Interviewer: The target is lysozyme: MTVHLVLPDVQAKDVERFERGVERLITTPLRQNEMDALIPFAFNLGLGCLQRSSIRQALLRGDKVTAVQSLLKYNKAGGKVLKGLDTRRKDEIALFSR

The starting minibinder is: PTRYERLLALLRRGEGRAFRALLREALLEILGEPRTPDDVALVYIMVKMRARRAERRGEPPSAADLERIVREAAHAARPHMRADR

This is the structural model for those sequences.
């Protein structure tokens, strides 16, 4: 069961739930740089978004190439590409791919 | 004891609130400006997960390792600290 987590305003106890949530949602082996890329993504967009994401689905089947390509798709708010989100996704992709 | 020796002790005892308070001071030094509780929380998560992964490899971090982990996590998280607003 996933607790819906809204992180910009979350209290310290929700931080621990976030940590457990990431571990529960991403059960396949990841290198440290790959994990470091996904944590900010999930922190900013929420565990629910991560849970439903094509990124997670690709990672669970061991397809890290598709996971990277899927990251670029999460650059929109309200149907419009936001430059700040696009920049974040590109930074995450660079970190993930090291 | 150094800041990172204190941080390591707090991490080992599971004292997350005290860890984050001290982490905020470390982040001020590393990044040059005060960080919000949300910024601190992001770095804390990254540090904690790095430390747990190192422990699983049989390489529990020393205080010097923790300093490196904190600095690396701070810089990795920095683009996500209010960059798009």
């Amino acid at each position: 069961m996933t607790v819906h987590l809204v992180l910009p305003d979350v209290q310290a106890k929700d931080v621990e739930r976030f940590e457990r949530g990431v571990e529960r949602l991403i059960t396949t082996p990841l290198r440290q740089n790959e994990m470091d890329a996904l944590i900010p993504f999930a922190f900013n967009l929420g565990l629910g978004c991560l849970q439903r994401s094509s990124i997670r689905q690709a990672l669970l089947r061991g397809d890290k190439v598709t996971a990277v390509q899927s990251l670029l798709k999460y650059n929109k708010a309200g149907g419009k590409v936001l430059k700040g989100l696009d920049t974040r996704r590109k930074d995450e992709i660079a970190l993930f791919s090291r | 004891p150094t800041r990172y020796e204190r941080l390591l002790a707090l991490l080992r005892r599971g004292e997350g609130r005290a860890f984050r308070a001290l982490l905020r001071e470390a982040l001020l030094e590393i990044l040059g400006e005060p960080r919000t509780p949300d910024d601190v929380a992001l770095v804390y998560i990254m540090v904690k997960m790095r430390a747990r992964r190192a422990e699983r490899r049989g390489e529990p971090p020393s205080a010097a390792d923790l300093e490196r982990i904190v600095r690396e996590a701070a810089h990795a998280a920095r683009p996500h600290m209010r960059a798009d607003r």

Designer: Every structure and outcome here is computed, not measured in an assay.

Interviewer: Would swapping our template, the best binder so far, for the R52L and R53A mutant improve our hit?

Designer: No, a large setback is predicted. Both arginines sit on the binder's third helix. R52 forms salt bridges with target E19 and E23, while R53 hydrogen-bonds to target Q32 and the L30 backbone. Leucine and alanine side chains can do neither, and no reliable pose emerges. Either loss could be responsible.

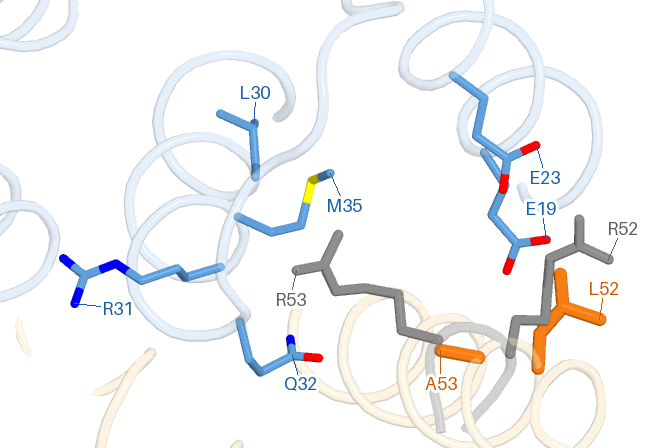
R52L and R53A, with old side chains gray, new ones orange, and target residues, including E19, E23, L30 and Q32, blue. These views use one predicted model apiece and draw its polar contacts as dashes; the text goes by what most predictions agree on, which may be fewer bonds.

Interviewer: Were the binder to carry M46A and H80D, how would it fare?

Designer: Likely far worse than the template. M46, on the third helix, lies against target D36 and I39, and H80, in the tail loop, meets target P40, R88 and E92. The mutant's placement is uncertain. Alanine may leave a gap, or aspartate may repel target E92.

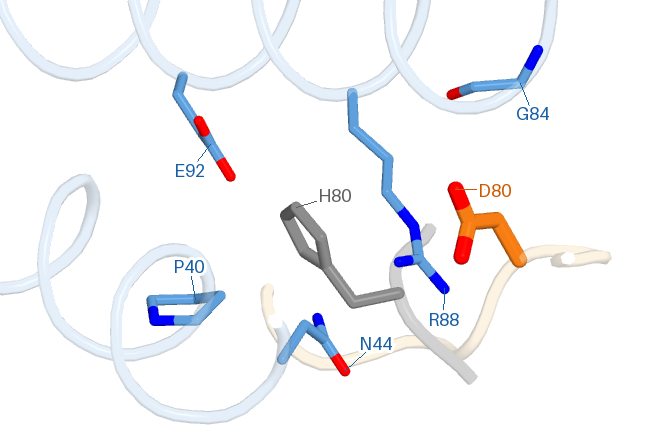
H80D laid onto the template's pose, near target P40, R88 and E92.

Interviewer: If we swap in R53V and P79Q, does the binder hold on any differently?

Designer: Yes, its predicted hold weakens. The pose shifts, and V53 only grazes target Q32, without arginine's hydrogen bonds. In the binder's tail, Q79 rests on target D91, which proline hardly reached. The lost bonds are a plausible cause, though neither swap is isolated.

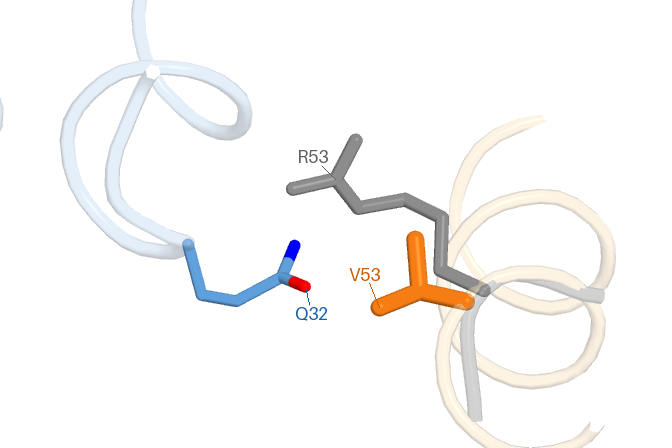
R53V beside target Q32, with the old binder laid onto the new pose.

Interviewer: Judge D38E with I45R: does binding drop?

Designer: Yes, it is predicted to drop sharply. On the third helix, D38 sits near the similarly charged target D9, and I45 nestles among target V15, F18 and F43. No dependable pose remains. Glutamate keeps the negative charge, and arginine probably suits that hydrophobic patch poorly.

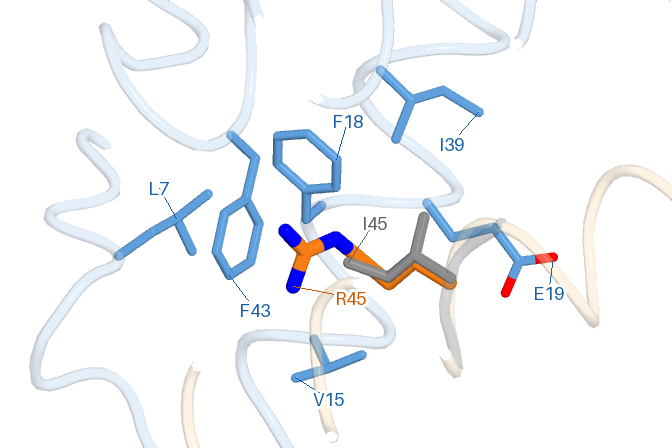
I45R laid onto the template's pose, among target V15, F18 and F43.

Interviewer: Would the R17K and A41G mutant improve on the template?

Designer: No, the prediction is a setback. Binder position 17, on the second helix, has no stable contact either way. A41, on the third, touches target F43, and glycine loses that contact. Binder R20 and L42 also lose target A12 and P40, respectively. Glycine may cost both packing and helix stability, although R17K can't be excluded.

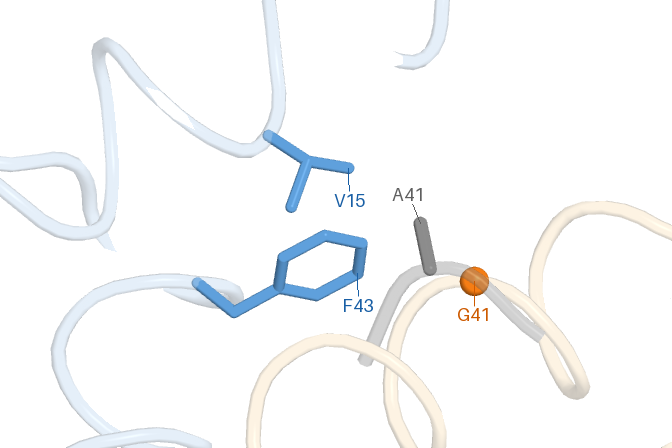
A41G with target V15 and F43.

Interviewer: How would a binder carrying P79L fare?

Designer: Likely on par with the template. The tail proline only brushes target R88 and D91, and leucine finds no lasting partner, while binder A76 gains contact with target D36. There seems little to lose here.

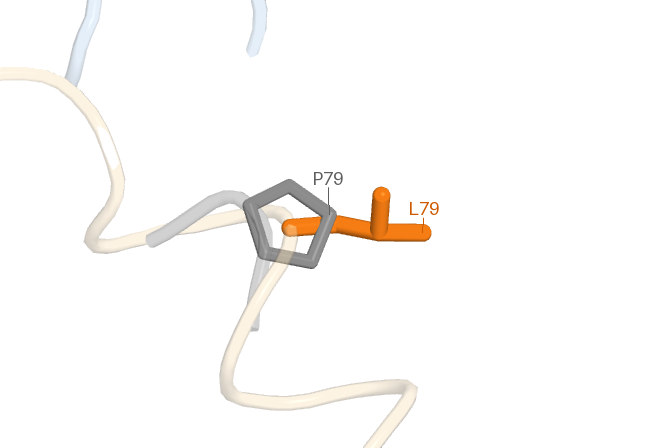
P79L, with the old binder laid onto the new pose.

Interviewer: Does swapping in L42F change the hold?

Designer: Yes, the computed hold is far weaker. L42, on the third helix, fits against target P40 and F43, and with phenylalanine the binder can't be placed confidently. Both are hydrophobic, so the ring's size or shape is the likely problem.

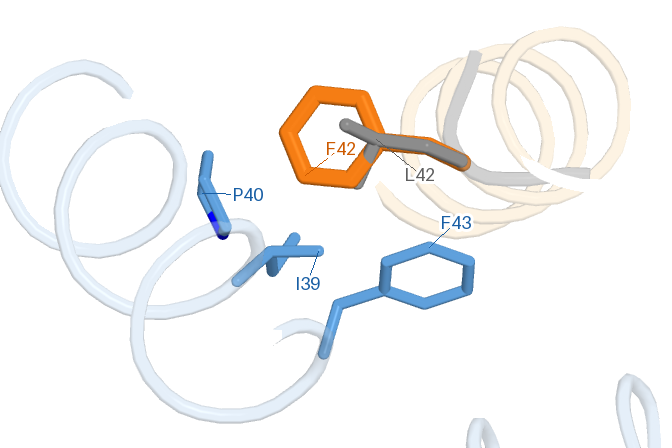
L42F laid onto the template's pose, near target I39, P40 and F43.

Interviewer: Judge D38L with L42S: does binding fall?

Designer: Yes, steeply in the prediction. Leucine removes the like charge near target D9, but small, polar serine replaces the side chain covering target P40 and F43. No convincing pose results. I suspect the lost packing, though the swaps aren't separated.

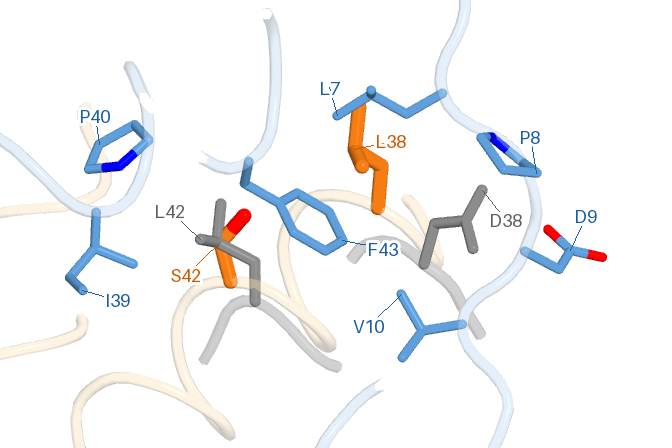
D38L and L42S with target residues including D9, P40 and F43.

Interviewer: Would trading the template for D38R improve our hit?

Designer: Yes, an improvement is predicted. Where aspartate faced target D9, arginine lies against target F43 and hydrogen-bonds to N44. The pose shifts, and binder R20 trades contact with target A12 for a hydrogen bond to the target's V10 backbone. Relieved repulsion and new contacts probably both help. This mutant becomes the template.

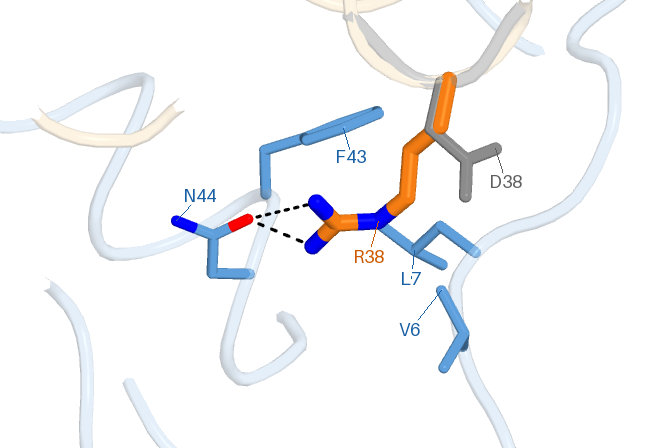
D38R near target F43 and N44, with the old binder laid onto the new pose.

Interviewer: Were that template to carry L42I, how would it fare?

Designer: Likely worse. Isoleucine still meets target P40 and F43, and binder I45 adds target I39, so the contacts don't explain the decline. Branching closer to the backbone may fit less well in this template.

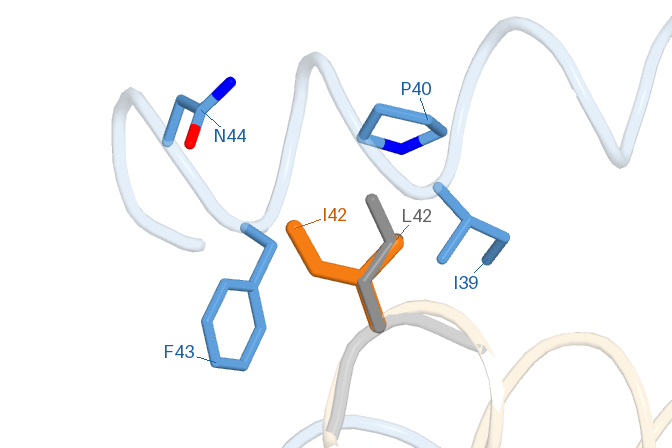
L42I near target P40 and F43, with the old binder laid onto the new pose.

Interviewer: If we swap in M49N, is the hold any different?

Designer: Not really; it is predicted to stay the same. M49, on the third helix, touches target E19 and I39. In a shifted pose, asparagine keeps both and hydrogen-bonds to target E19 and Q32. Those bonds may just offset the cost of burying a polar group. The template stays.

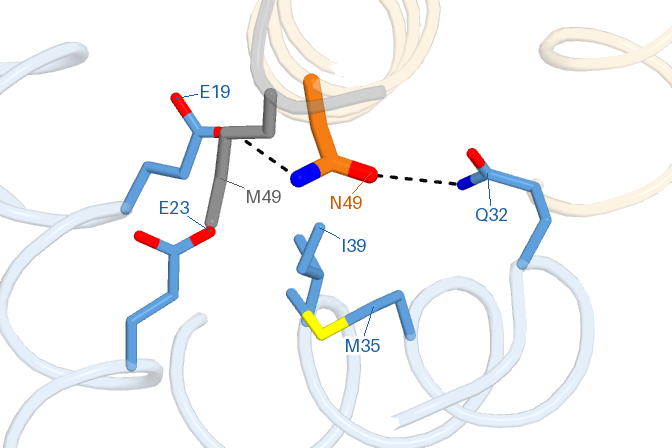
M49N with target residues including E19, Q32 and I39.

Interviewer: Judge R38D with A83G: does binding drop?

Designer: Yes, predicted binding drops. The restored aspartate loses the bond to target N44 and scarcely reaches F43. The pose shifts, and binder R20 releases the target's V10 backbone. Tail position 83 has no regular partner either way, so the reversal at 38 is the likelier cause.

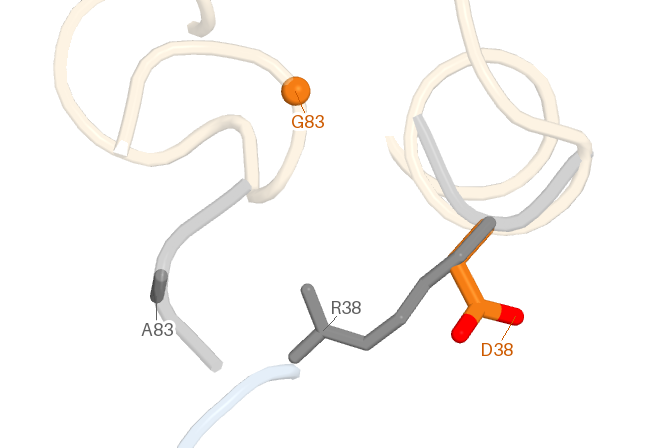
R38D and A83G, with the old binder laid onto the new pose.

Interviewer: Would the V40T mutant improve our hit?

Designer: No, it is predicted to be a lateral change. Although position 40 is on the binder's third helix, neither valine nor the similarly shaped threonine consistently touches the target.

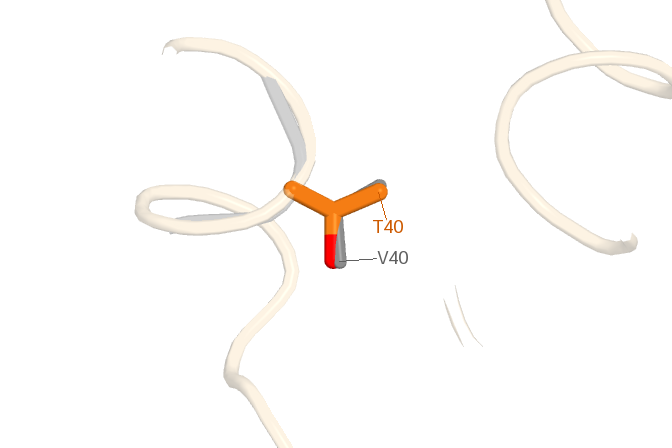
V40T, with the old binder laid onto the new pose.

Interviewer: Were the binder to carry L42V and R53S, how would it compare?

Designer: Likely far worse than the template. Valine still reaches target P40 and F43, but serine loses the hydrogen bonds to target L30 and Q32. Those missing bonds may compound a poorer fit at 42, though each swap's share is unknown.

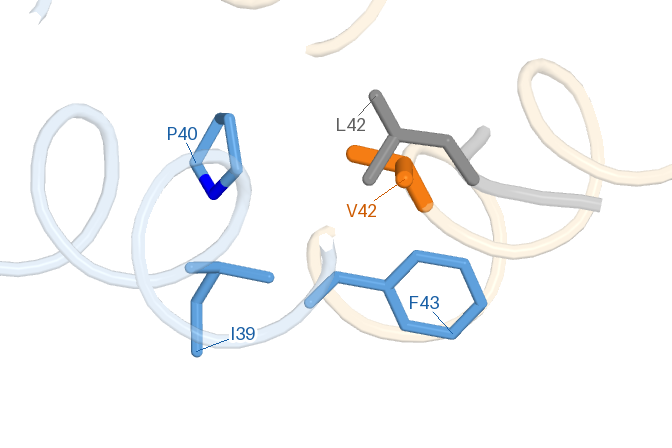
L42V with target I39, P40 and F43.

Interviewer: If we swap in M49N and H80F, does the binder hold on differently?

Designer: Yes, it is predicted to hold on far better. In this template H80 contacts only target P40, whereas phenylalanine spans P40, R88, D91, E92 and L95. Binder N49 hydrogen-bonds to target E23 and Q32, and binder Y44 gains a bond to target E16. M49N alone changed little, which points to H80F, possibly helped by N49. The ring probably suits this patch of nonpolar residues and the carbon stems of charged ones. Both swaps enter the template.

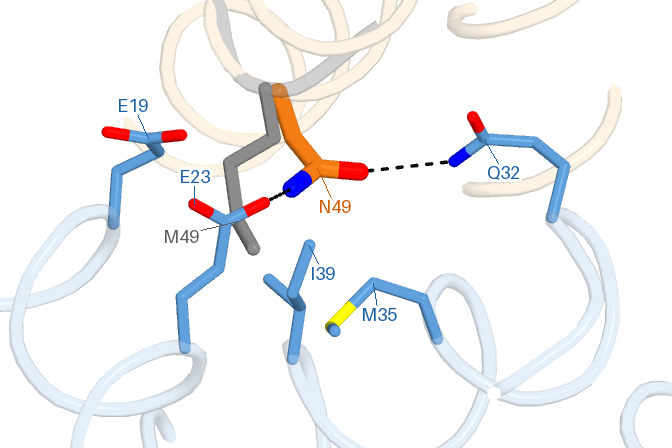
M49N near target E19, E23, Q32 and I39, with the old binder laid onto the new pose.

Interviewer: Judge D84S: does binding drop?

Designer: No, predicted binding holds steady. The tail aspartate only skims target G84, and serine has no persistent contact. Binder N49 loses its packing against target E19 at no evident cost.

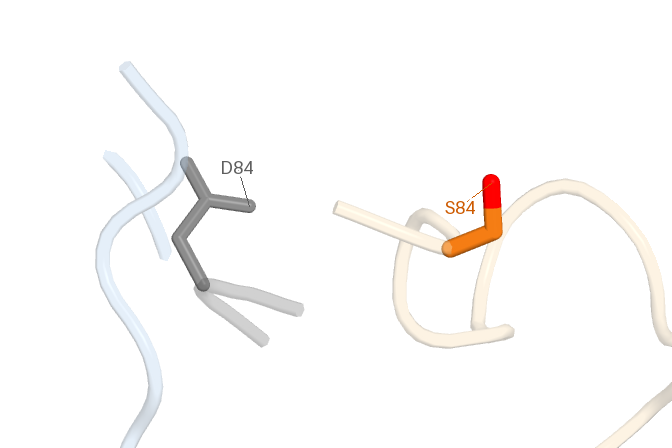
D84S, with the old binder laid onto the new pose.

Interviewer: Would R56Q with R82K improve on the template?

Designer: No, the prediction is a sideways move. Two salt bridges disappear, from third-helix R56 to target E23 and from tail R82 to target D91, while binder A76 picks up target L95. Those bridges may be worth little, perhaps because water competes for the charges.

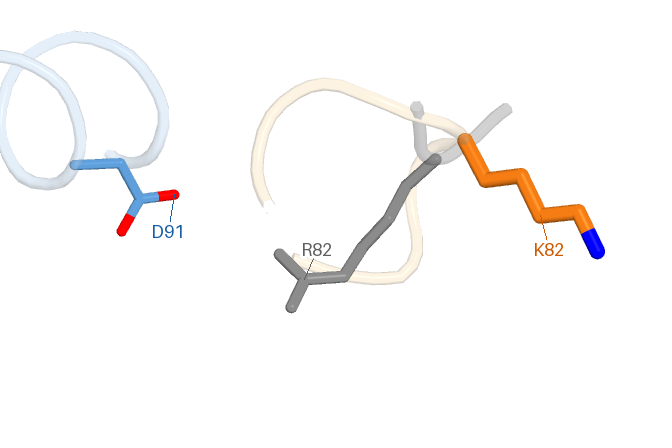
R82K with target D91.

Interviewer: How would the binder fare with L42I and R53K?

Designer: Likely level with the template. Isoleucine keeps target F43 but loses P40, and lysine keeps a hydrogen bond to target Q32 but not to L30. A long, positive donor seems adequate at 53. L42I hurt earlier, and the contacts don't explain why it is tolerated here.

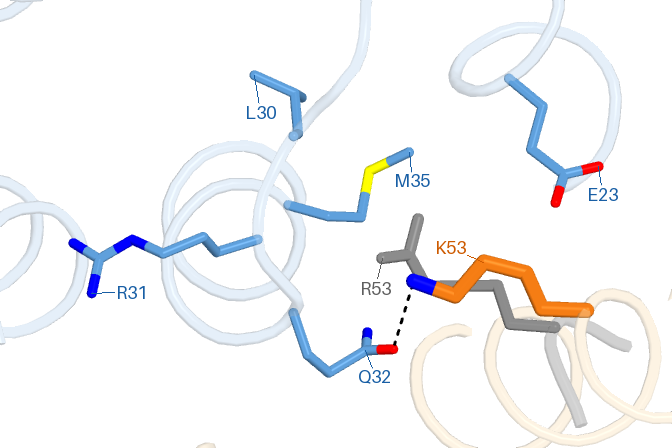
R53K with target residues including L30 and Q32.

Interviewer: If we swap in F80L, does the hold change?

Designer: Not really; the modelled hold is about the same. Leucine retains target P40, R88 and E92 while giving up D91 and L95. That suggests hydrophobic packing matters more at this tail position than an aromatic ring.

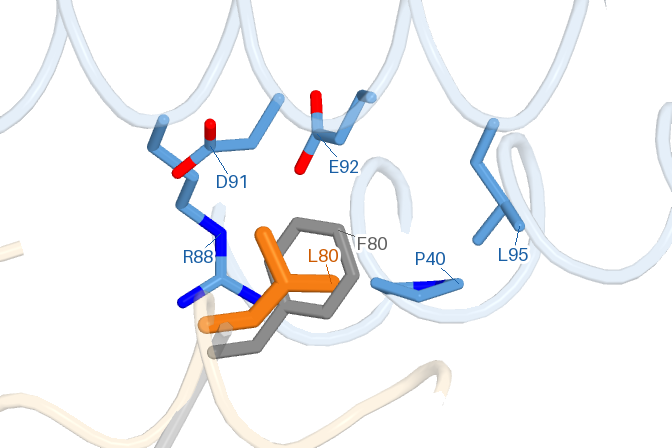
F80L with target P40, R88, D91, E92 and L95.

Interviewer: Which design comes out best overall?

Designer: The template carrying D38R, M49N and H80F, which has a confidently modelled interface and is predicted to bind far better than the start: PTRYERLLALLRRGEGRAFRALLREALLEILGEPRTPRDVALVYIMVKNRARRAERRGEPPSAADLERIVREAAHAARPFMRADR

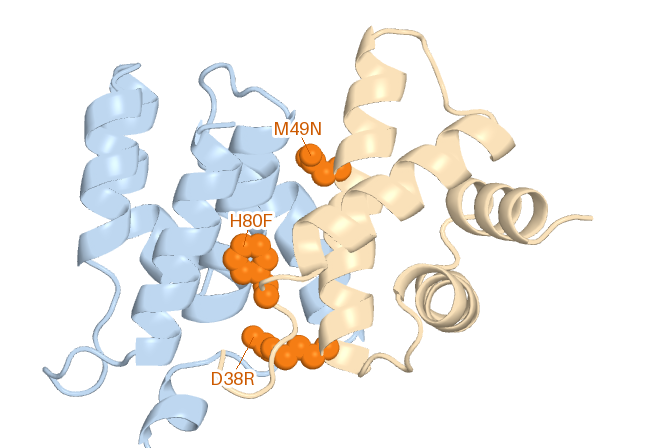
The final complex, with the target pale blue, the binder pale orange, and the side chains from D38R, M49N and H80F as orange spheres.

Interviewer: So what does this target want from a binder?

Designer: The predictions favor a helix with a hydrophobic face, where binder A41, L42, I45 and M46 cover target V15, F18, I39, P40 and F43. Leucine is the safest choice at 42, where phenylalanine fares badly and isoleucine depends on context. Glycine at 41, serine or valine at 42, arginine at 45 and alanine at 46 look worth avoiding, although each comes paired with another swap.

Around that face, they favor positive and polar side chains. Binder position 38 does better with arginine than with aspartate, which can sit near target D9. Binder R52 pairs with target E19 and E23, and position 53 seems to need arginine or lysine to bond with target Q32, since every mutant with a short side chain there loses ground. Binder position 49 accepts methionine or asparagine, and the salt bridges from 56 and 82 appear dispensable.

In the binder's tail, the predictions favor phenylalanine or leucine at 80, against target P40, R88 and E92, where a negative charge is probably best avoided.